# Reading an antibody interface on FliW

This site on the flagellar assembly factor FliW of Carboxydothermus hydrogenoformans mixes hydrophobic side chains with arginines, lysines, glutamates and exposed loop backbone. A binder has to cover the nonpolar patches while compensating the polar groups for the water they lose.

The target sequence is: MFILRLFSPAFGEIEADESQIFSFPEGLPGFSHLKKFLLIRHRDNSPFFFLIAIDEPEIYFILIEPSRLLADYHVELSCEQQGLLHLSEETPVLSLNIVRIPPEAKEMIINLKAPVVFNLQEKIARQIILDADYPVRYPIPLSKVKEKADAGTK

The starting antibody Fv is: VH: QVQLVQPGAEVKKPGTSVKLSCKASGGTFSDYAMHWVRQAPGQGLEWIGEIEPIYGTANYAQKFQGRATLTVDKSTSTAYMELSSLRSEDTAVYYCAREDIYHSGTYGMDVWGQGTLLTVSS VL: DIVMTQSPDSLAMSLGERVTLNCKASQSVDRRLSWYQQKPGQSPKLLIYDASKRATGVPDRFSGSGSATDFTLTISSVQAEDVADYHCQQYHSYPSTFGQGTKLEIK

Folding the sequences together gives this model.
């Protein structure tokens, strides 16, 4: 029962509870000093999330849940990576990918090589570089996101 | 501010190889894509390739596939481009340039080195 | 490879005139297009990215527009310091490619 209040230039005033805060022990590339982020789903049933730096809220990332769009995309973590995230077989996990959407663009670019993996129980997260040969810059039409949402798939 | 420092000139004979350097200062090197672009005298810009140090991936224009090799040394914040089997038409200024690839900040090659003039002649 | 074609190849303008430079892609690049300014003897400098966003420190007189295959760079009131070569670049698909450039002079 803990409400965090935060001002972000992009989002205005944000109220969020403590359960939405994740520790990033190594930060993110280019932002290794930022150790705590707020994870907000764009809206109910949206595949998009925002990841907002608590200490510097002007810094944020757009994330997407790829399982809704890319059936053949698989996040396979090594034993070492699972250890760094404190994962066991029963640990609830969320895997999201950073996307970039230029203004008025009809396509987004997904970083499939390096998902952000969240331990939902311990509230820690890391960006993981996959061994599989996935592209860093994968373009996908934004219309594909709306088509999947309208079809009512999982 | 990030700066990319390149040597001013290199002179090589045809058939040899060259390894050009690009040293980044004033920022975290591994968090950006490093591009290599060349410009022959009086000509436009030609993209050679890019390397993304965090991901360990490199991409090359087909023309340079097999001749160009992009590498990085993270400990010295230095990117390298090696070009083999040099010919006179490889004479050009070779630029390194960085690109932020992570979020809604500035995209495109926003910081450029001064360029290295490579001259390939007998 | 996506071919980027710029027009005109060169132009000479009077100070204060409005300048329009064109860049056409051989296939859609969505909005993943940038413009660079290269003054004589200098490295290129990023002006516009994502088709229409000005890079930091770029004067308001520079603007970009377009999408898919047809793009323009506009200089609303050309200044003497704008004498340069201008290049467009697509970064939608590998390999990234540049147009051949447009040379802007002041007459």
């Amino acid at each position: 029962m803990f409400i965090l209040r935060l001002f972000s230039p992009a989002f205005g005033e944000i109220e969020a509870d403590e359960s939405q805060i994740f520790s990033f022990p190594e930060g993110l590339p280019g932002f290794s000093h930022l150790k705590k982020f707020l994870l907000i789903r764009h809206r109910d049933n949206s595949p998009f999330f925002f990841l907002i730096a608590i200490d510097e809220p002007e810094i944020y990332f757009i994330l997407i849940e790829p399982s809704r769009l890319l059936a053949d995309y698989h996040v396979e973590l090594s034993c070492e990576q699972q250890g760094l995230l404190h994962l066991s077989e029963e640990t609830p996990v969320l895997s999201l990918n950073i996307v970039r959407i230029p203004p008025e663009a009809k396509e987004m670019i997904i970083n499939l090589k390096a998902p952000v993996v969240f331990n939902l129980q311990e509230k820690i997260a890391r960006q993981i570089i996959l061994d599989a040969d996935y592209p860093v810059r994968y373009p996908i039409p934004l219309s594909k996101v709306k088509e999947k949402a309208d079809a009512g798939t999982k | 501010q990030v700066q990319l420092v390149q040597p001013g000139a290199e002179v090589k004979k045809p058939g040899t190889s060259v390894k050009l350097s690009c040293k980044a200062s004033g920022g975290t090197f591994s968090d950006y894509a490093m591009h290599w672009v060349r410009q022959a005298p009086g000509q436009g810009l030609e993209w050679i390739g890019e390397i993304e140090p965090i991901y360990g991936t490199a991409n090359y224009a087909q023309k340079f596939q097999g001749r160009a090799t992009l590498t990085v040394d993270k400990s010295t914040s230095t990117a390298y481009m090696e070009l083999s089997s040099l010919r006179s038409e490889d004479t050009a200024v070779y630029y390194c340039a960085r690109e932020d690839i992570y979020h809604s900040g500035t995209y495109g090659m926003d910081v450029w080195g001064q360029g290295t003039l490579l001259t390939v002649s007998s | 490879d996506i071919v980027m074609t710029q027009s005109p190849d060169s132009l000479a303008m009077s100070l204060g005139e409005r300048v329009t430079l064109n860049c056409k892609a051989s296939q859609s690049v969505d909005r993943r297009l940038s413009w660079y300014q290269q003054k004589p003897g200098q490295s290129p400098k990023l002006l516009i990215y994502d088709a229409s966003k000005r890079a930091t420190g770029v004067p308001d007189r520079f603007s970009g527009s377009g999408s898919a295959t047809d793009f323009t760079l506009t200089i609303s009131s050309v200044q003497a310091e704008d004498v340069a070569d201008y290049h467009c670049q697509q970064y939608h698909s590998y390999p990234s490619t540049f147009g051949q450039g447009t040379k802007l002079e002041i007459k």

Antibody residues are marked HC (heavy chain) or LC (light chain) and numbered sequentially along each chain; unmarked residues belong to FliW. All structures and effects on binding here are computed estimates, and none is measured. Each mutant is made from, and compared with, the best design so far, called the template.

## 1. LC Y94->D

The replacement LC Y94->D is predicted to impair binding. The tyrosine, in CDR-L3, only grazes FliW R137. Aspartate might seem a natural partner for arginine, but the mutant cannot be placed reliably on the target, so contacts do not explain the loss.

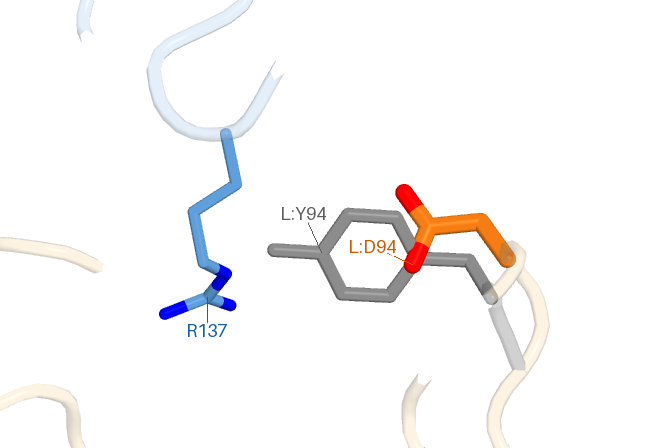
LC Y94->D beside FliW R137, with the old side chain gray, the new one orange and target residues blue. The close-ups each come from a single predicted structure, whose polar contacts are dashed; the description keeps to bonds found in a majority of the models.

## 2. HC Y55->F and HC H103->W

Combining HC Y55->F with HC H103->W gives a mutant that scores below the template. In CDR-H2, HC Y55 hydrogen-bonds to N111 and lies against K113, A114, I129 and V136; in CDR-H3, HC H103 meets F31 and F61. No dependable pose emerges. The missing hydroxyl, the bulkier tryptophan or both could be responsible.

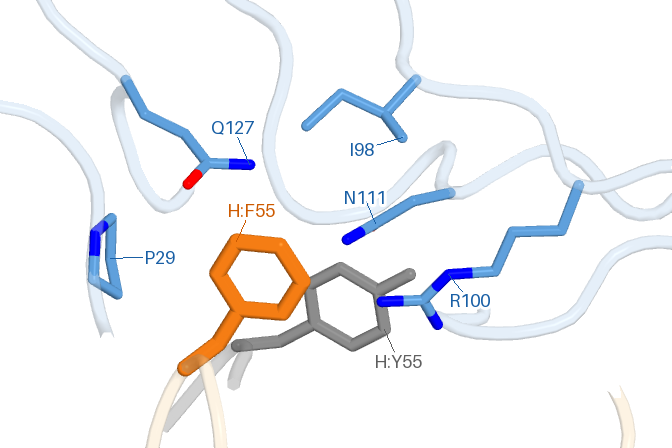
HC Y55->F with FliW P29, I98, R100, N111 and Q127, the old binder overlaid on the new pose.

## 3. HC I101->Y and HC H103->Y

Together, HC I101->Y and HC H103->Y are predicted to be strongly beneficial. Within CDR-H3, HC Y101 rests against R137 as the isoleucine does, while HC Y103 keeps F31 and gives up F61. Tyrosine rings may fit better against the flat arginine head and the phenylalanine, but the contacts neither explain so large a gain nor divide the credit. Both replacements enter the template.

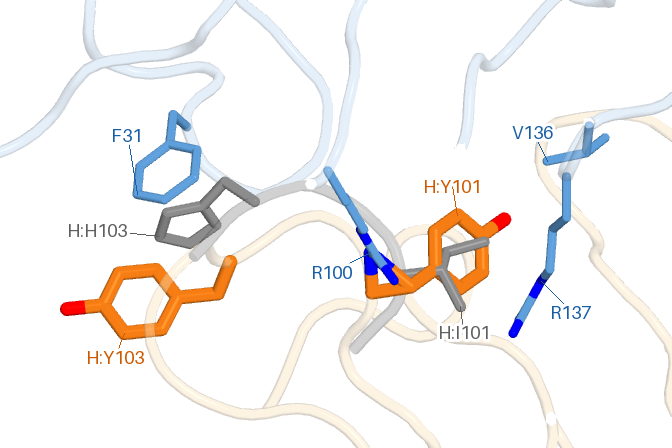
HC I101->Y and HC H103->Y with FliW F31, R100, V136 and R137, the old binder overlaid on the new pose.

## 4. HC Y101->E and HC Y103->H

The pair HC Y101->E and HC Y103->H is far inferior by the score. It removes the tyrosines facing R137 and F31, and yields no trustworthy complex. Offering the arginine a negative charge apparently cannot make up for losing both.

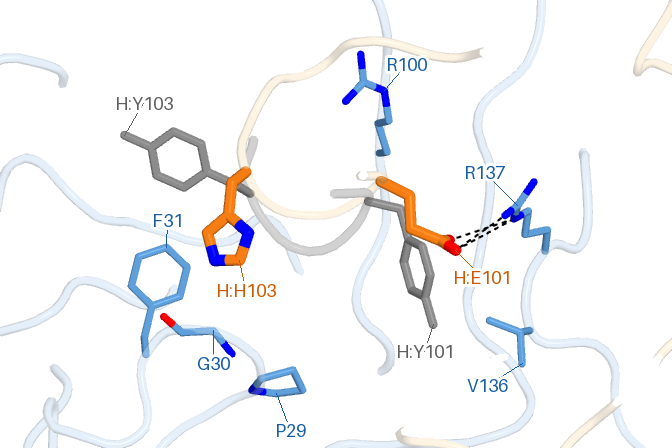
HC Y101->E and HC Y103->H with FliW P29, G30, F31, R100, V136 and R137.

## 5. HC Y103->H and LC D50->K

HC Y103->H with LC D50->K is predicted to be highly deleterious. In the template, HC Y103 touches F31, and LC D50 in CDR-L2 touches P102. The mutant's pose is uncertain. Lysine might repel R100, the aspartate's salt-bridge partner in the starting design, but its effect cannot be separated from the histidine's.

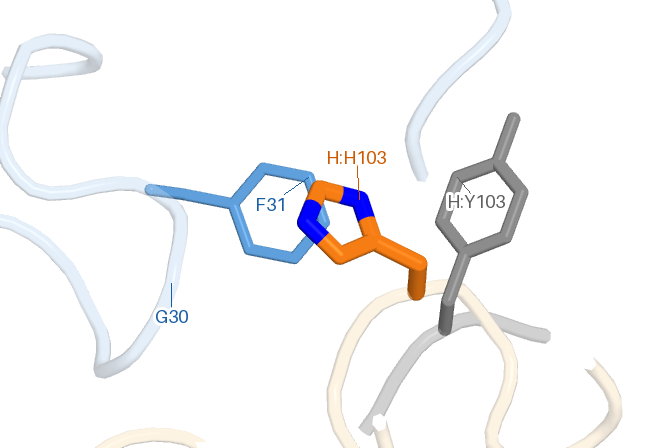
HC Y103->H beside FliW G30 and F31.

## 6. HC Y103->H and LC R31->Q

With HC Y103->H and LC R31->Q, the design scores far below the template. LC R31, in CDR-L1, hydrogen-bonds to the P103 backbone, forms a salt bridge with E104 and contacts A105. Glutamine cannot supply that charge, and again no reliable pose results. Mutants 4 to 6 all remove the tyrosine facing F31, which suggests a shared cause without isolating it.

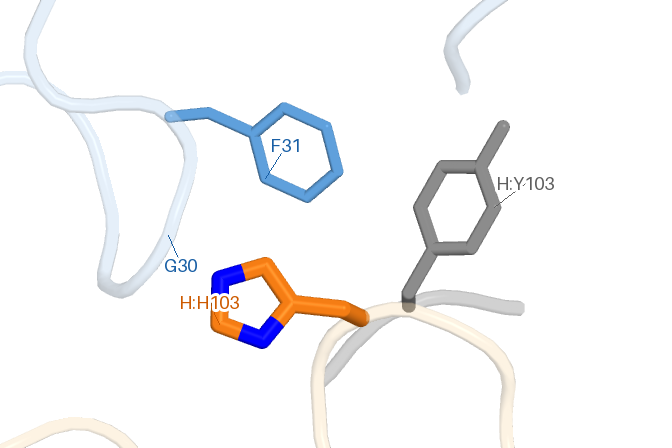
HC Y103->H with FliW G30 and F31.

## 7. HC E52->I and LC S96->W

Introducing HC E52->I and LC S96->W is predicted to improve binding. In CDR-H2, a salt bridge to R137 gives way to light isoleucine contact with V136 and R137. In CDR-L3, tryptophan lies against R137, where serine has no steady partner. Elsewhere, LC Y94 gains a hydrogen bond to R137, and LC R32 loses one to the E107 backbone.

R137 starts out with HC E50 and HC E99 as partners too, so an aromatic wall may be worth more than another carboxylate. Both replacements are carried forward and share the credit.

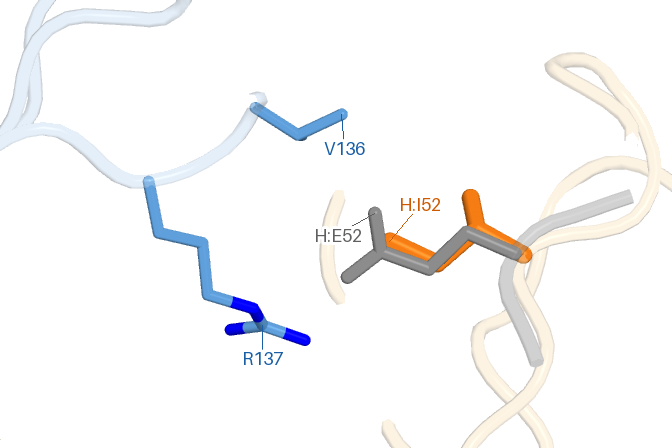
HC E52->I beside FliW V136 and R137.

## 8. LC R32->I

LC R32->I is predicted to be neutral. This CDR-L1 position keeps its contact with I109 but loses a salt bridge to E107, while several heavy-chain contacts shift. The charge seems dispensable, perhaps because water competes well for such a pair. The template keeps arginine.

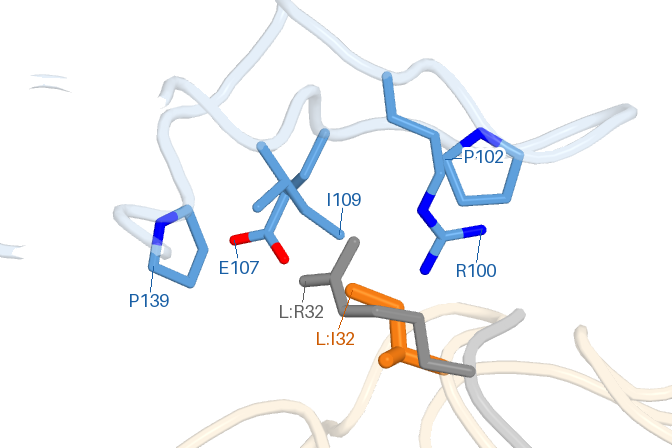
LC R32->I among FliW R100, P102, E107, I109 and P139.

## 9. HC Y101->Q

The HC Y101->Q mutant scores about level with the template. Tyrosine lies against V136 and R137 and hydrogen-bonds to the V136 backbone; glutamine instead meets F61 and I98 and bonds to Q127. HC Y102 gains contacts with R100 and R137, while HC D31 leaves P29 and G30. Gains and losses may cancel, so a ring appears optional here. The template is unchanged.

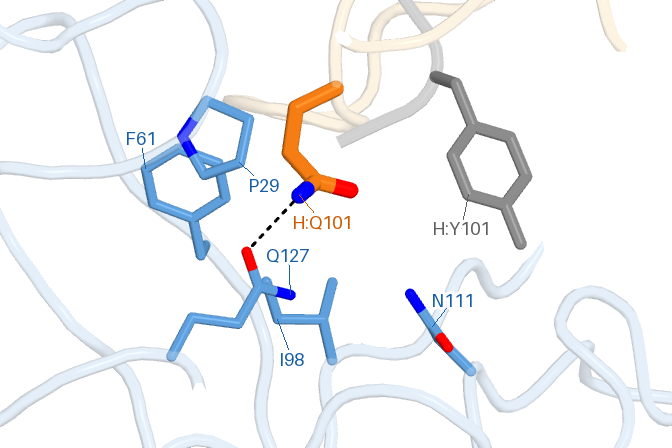
HC Y101->Q with FliW P29, F61, I98, N111 and Q127, the old binder overlaid on the new pose.

## 10. LC R32->Y

LC R32->Y is predicted to be slightly helpful. Tyrosine gives up the E107 salt bridge and keeps I109, as isoleucine does, but it also reaches P102 and hydrogen-bonds to the E107 backbone. Those additions plausibly provide the small edge, even though HC Y101 loses its bond to the V136 backbone. LC Y32 joins the template.

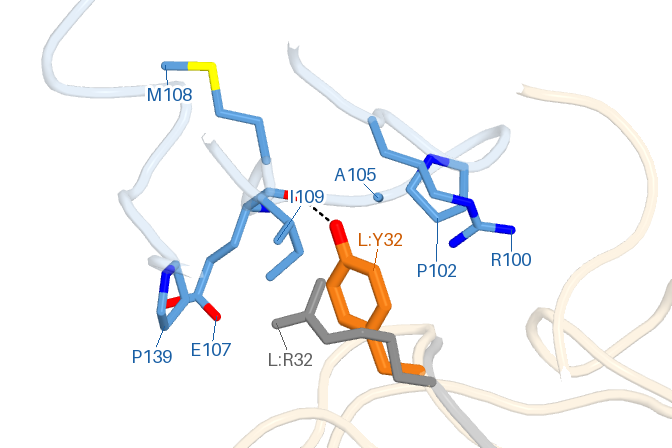
LC R32->Y among FliW R100, P102, A105, E107, M108, I109 and P139.

## 11. HC H35->D and LC W96->Y

Pairing HC H35->D with LC W96->Y is predicted to be harmless, though no better. The CDR-H1 histidine brushes R137, whereas aspartate finds no steady partner. LC Y96 hydrogen-bonds to R137 in place of the tryptophan's packing, and HC E50 and HC E99 lose their salt bridges to it. New contacts from HC Y55 to Q127 and from HC Y102 to F31 and I59 may compensate. Neither replacement is kept.

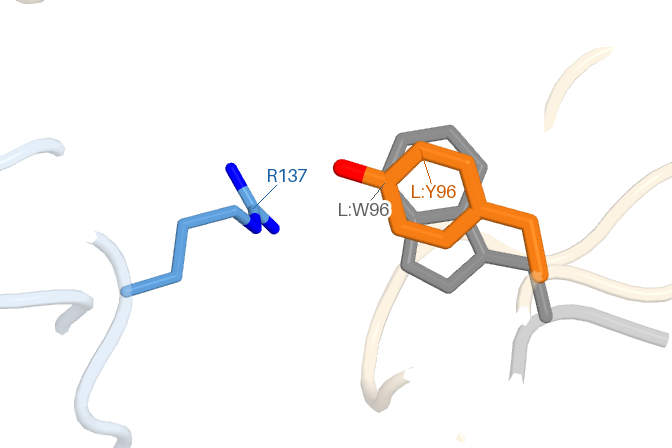
LC W96->Y beside FliW R137.

## 12. HC Y102->M and HC Y107->W

HC Y102->M and HC Y107->W are together predicted to be neutral. Both sit in CDR-H3. Methionine retains P29 but loses I98 and the hydrogen bond to Q127. Tryptophan retains R100, adds I109 and exchanges a hydrogen bond to R137 for packing. New contacts from neighboring loop residues to F61, R100 and V136 may help balance the losses. The template stands.

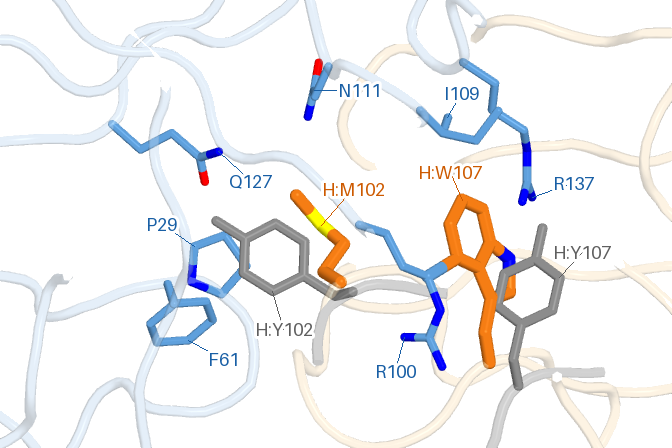
HC Y102->M and HC Y107->W with FliW P29, F61, R100, I109, N111, Q127 and R137.

## 13. HC Y101->F and LC D50->M

The mutant carrying HC Y101->F and LC D50->M is inferior by the score. Phenylalanine sits more closely against V136 and R137 than tyrosine does, and its backbone bonds to R100. Methionine keeps P102 but loses the salt bridge that LC D50 makes with R100 in this template, while LC R31 and LC K53 lose interactions with P103. These light-chain losses are the likelier cause, though neither replacement is tested alone. Both are set aside.

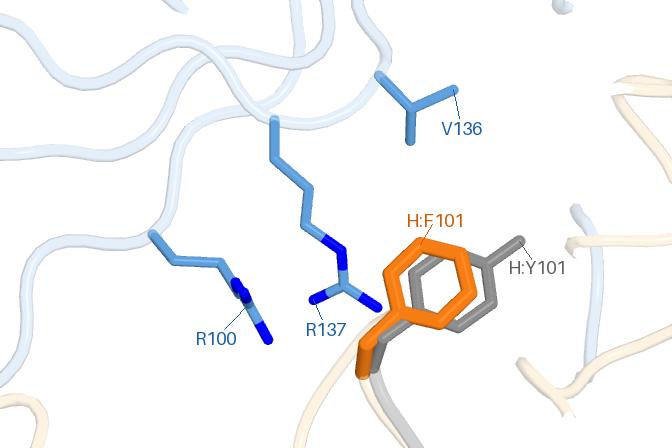
HC Y101->F beside FliW R100, V136 and R137.

## 14. LC D30->N

LC D30->N is predicted to be very harmful. This CDR-L1 aspartate touches A105 and K106 and hydrogen-bonds to the backbone of K106 and E107, despite the nearby negative charge of E107. Asparagine removes that repulsion and keeps the K106 bond, but loses A105 and merely touches E107. HC Y102 also loses packing against Q127, and LC R31 against A105.

A carboxylate can accept hydrogen bonds from successive backbone NH groups, whereas asparagine swaps one accepting oxygen for a donor. That grip may matter more than the like charge, and the aspartate stays.

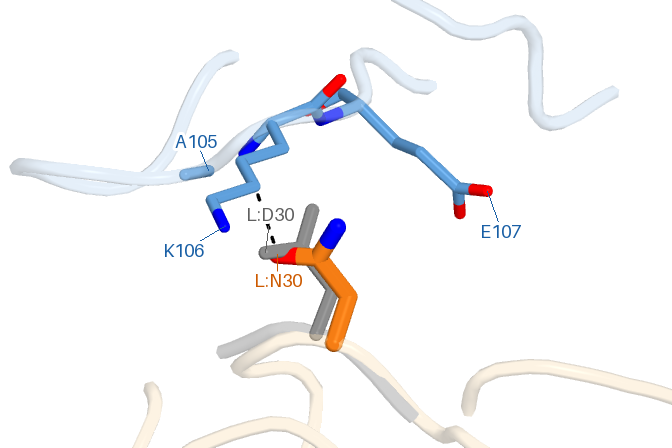
LC D30->N beside FliW A105, K106 and E107.

## What FliW wants from a binder

The best design is mutant 10, which carries HC E52->I, HC I101->Y, HC H103->Y, LC R32->Y and LC S96->W. It scores far above the start, and its interface is predicted with moderate confidence.

Its sequence is: VH: QVQLVQPGAEVKKPGTSVKLSCKASGGTFSDYAMHWVRQAPGQGLEWIGEIIPIYGTANYAQKFQGRATLTVDKSTSTAYMELSSLRSEDTAVYYCAREDYYYSGTYGMDVWGQGTLLTVSS VL: DIVMTQSPDSLAMSLGERVTLNCKASQSVDRYLSWYQQKPGQSPKLLIYDASKRATGVPDRFSGSGSATDFTLTISSVQAEDVADYHCQQYHSYPWTFGQGTKLEIK

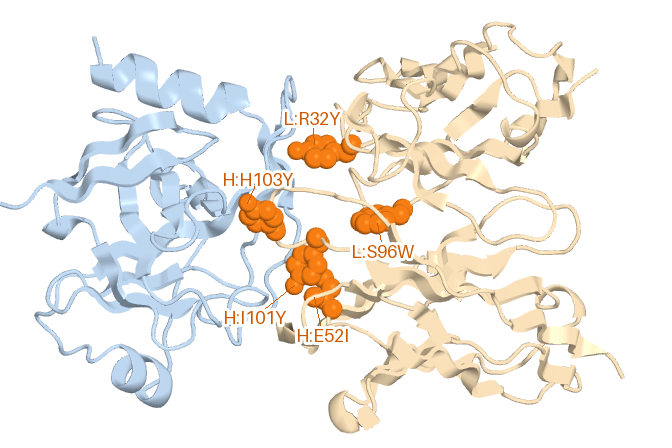
The whole final complex, with FliW pale blue, the binder pale orange and side chains that differ from the start as orange spheres.

The predictions favor surrounding R137 with both acids and aromatics: HC E50 and HC E99 supply charge, HC Y107 and LC Y94 supply hydrogen bonds, and LC W96 supplies a broad ring. Tyrosines suit the nonpolar patches and their polar rims, with HC Y103 on F31 and I59, HC Y55 between N111 and V136, and LC Y32 on P102 and I109. Along the loop from P102 to K106 and its flanks, the predictions favor backbone hydrogen bonds from LC D30 and LC R31, with LC D50 facing R100.

HC positions 101, 102 and 107 and LC positions 32 and 96 tolerate some variety. The clearest things to avoid are asparagine at LC 30 and aspartate at LC 94, although both look sensible by charge alone. On the evidence of paired replacements, the predictions also disfavor histidine at HC 103 and loss of the acid at LC 50.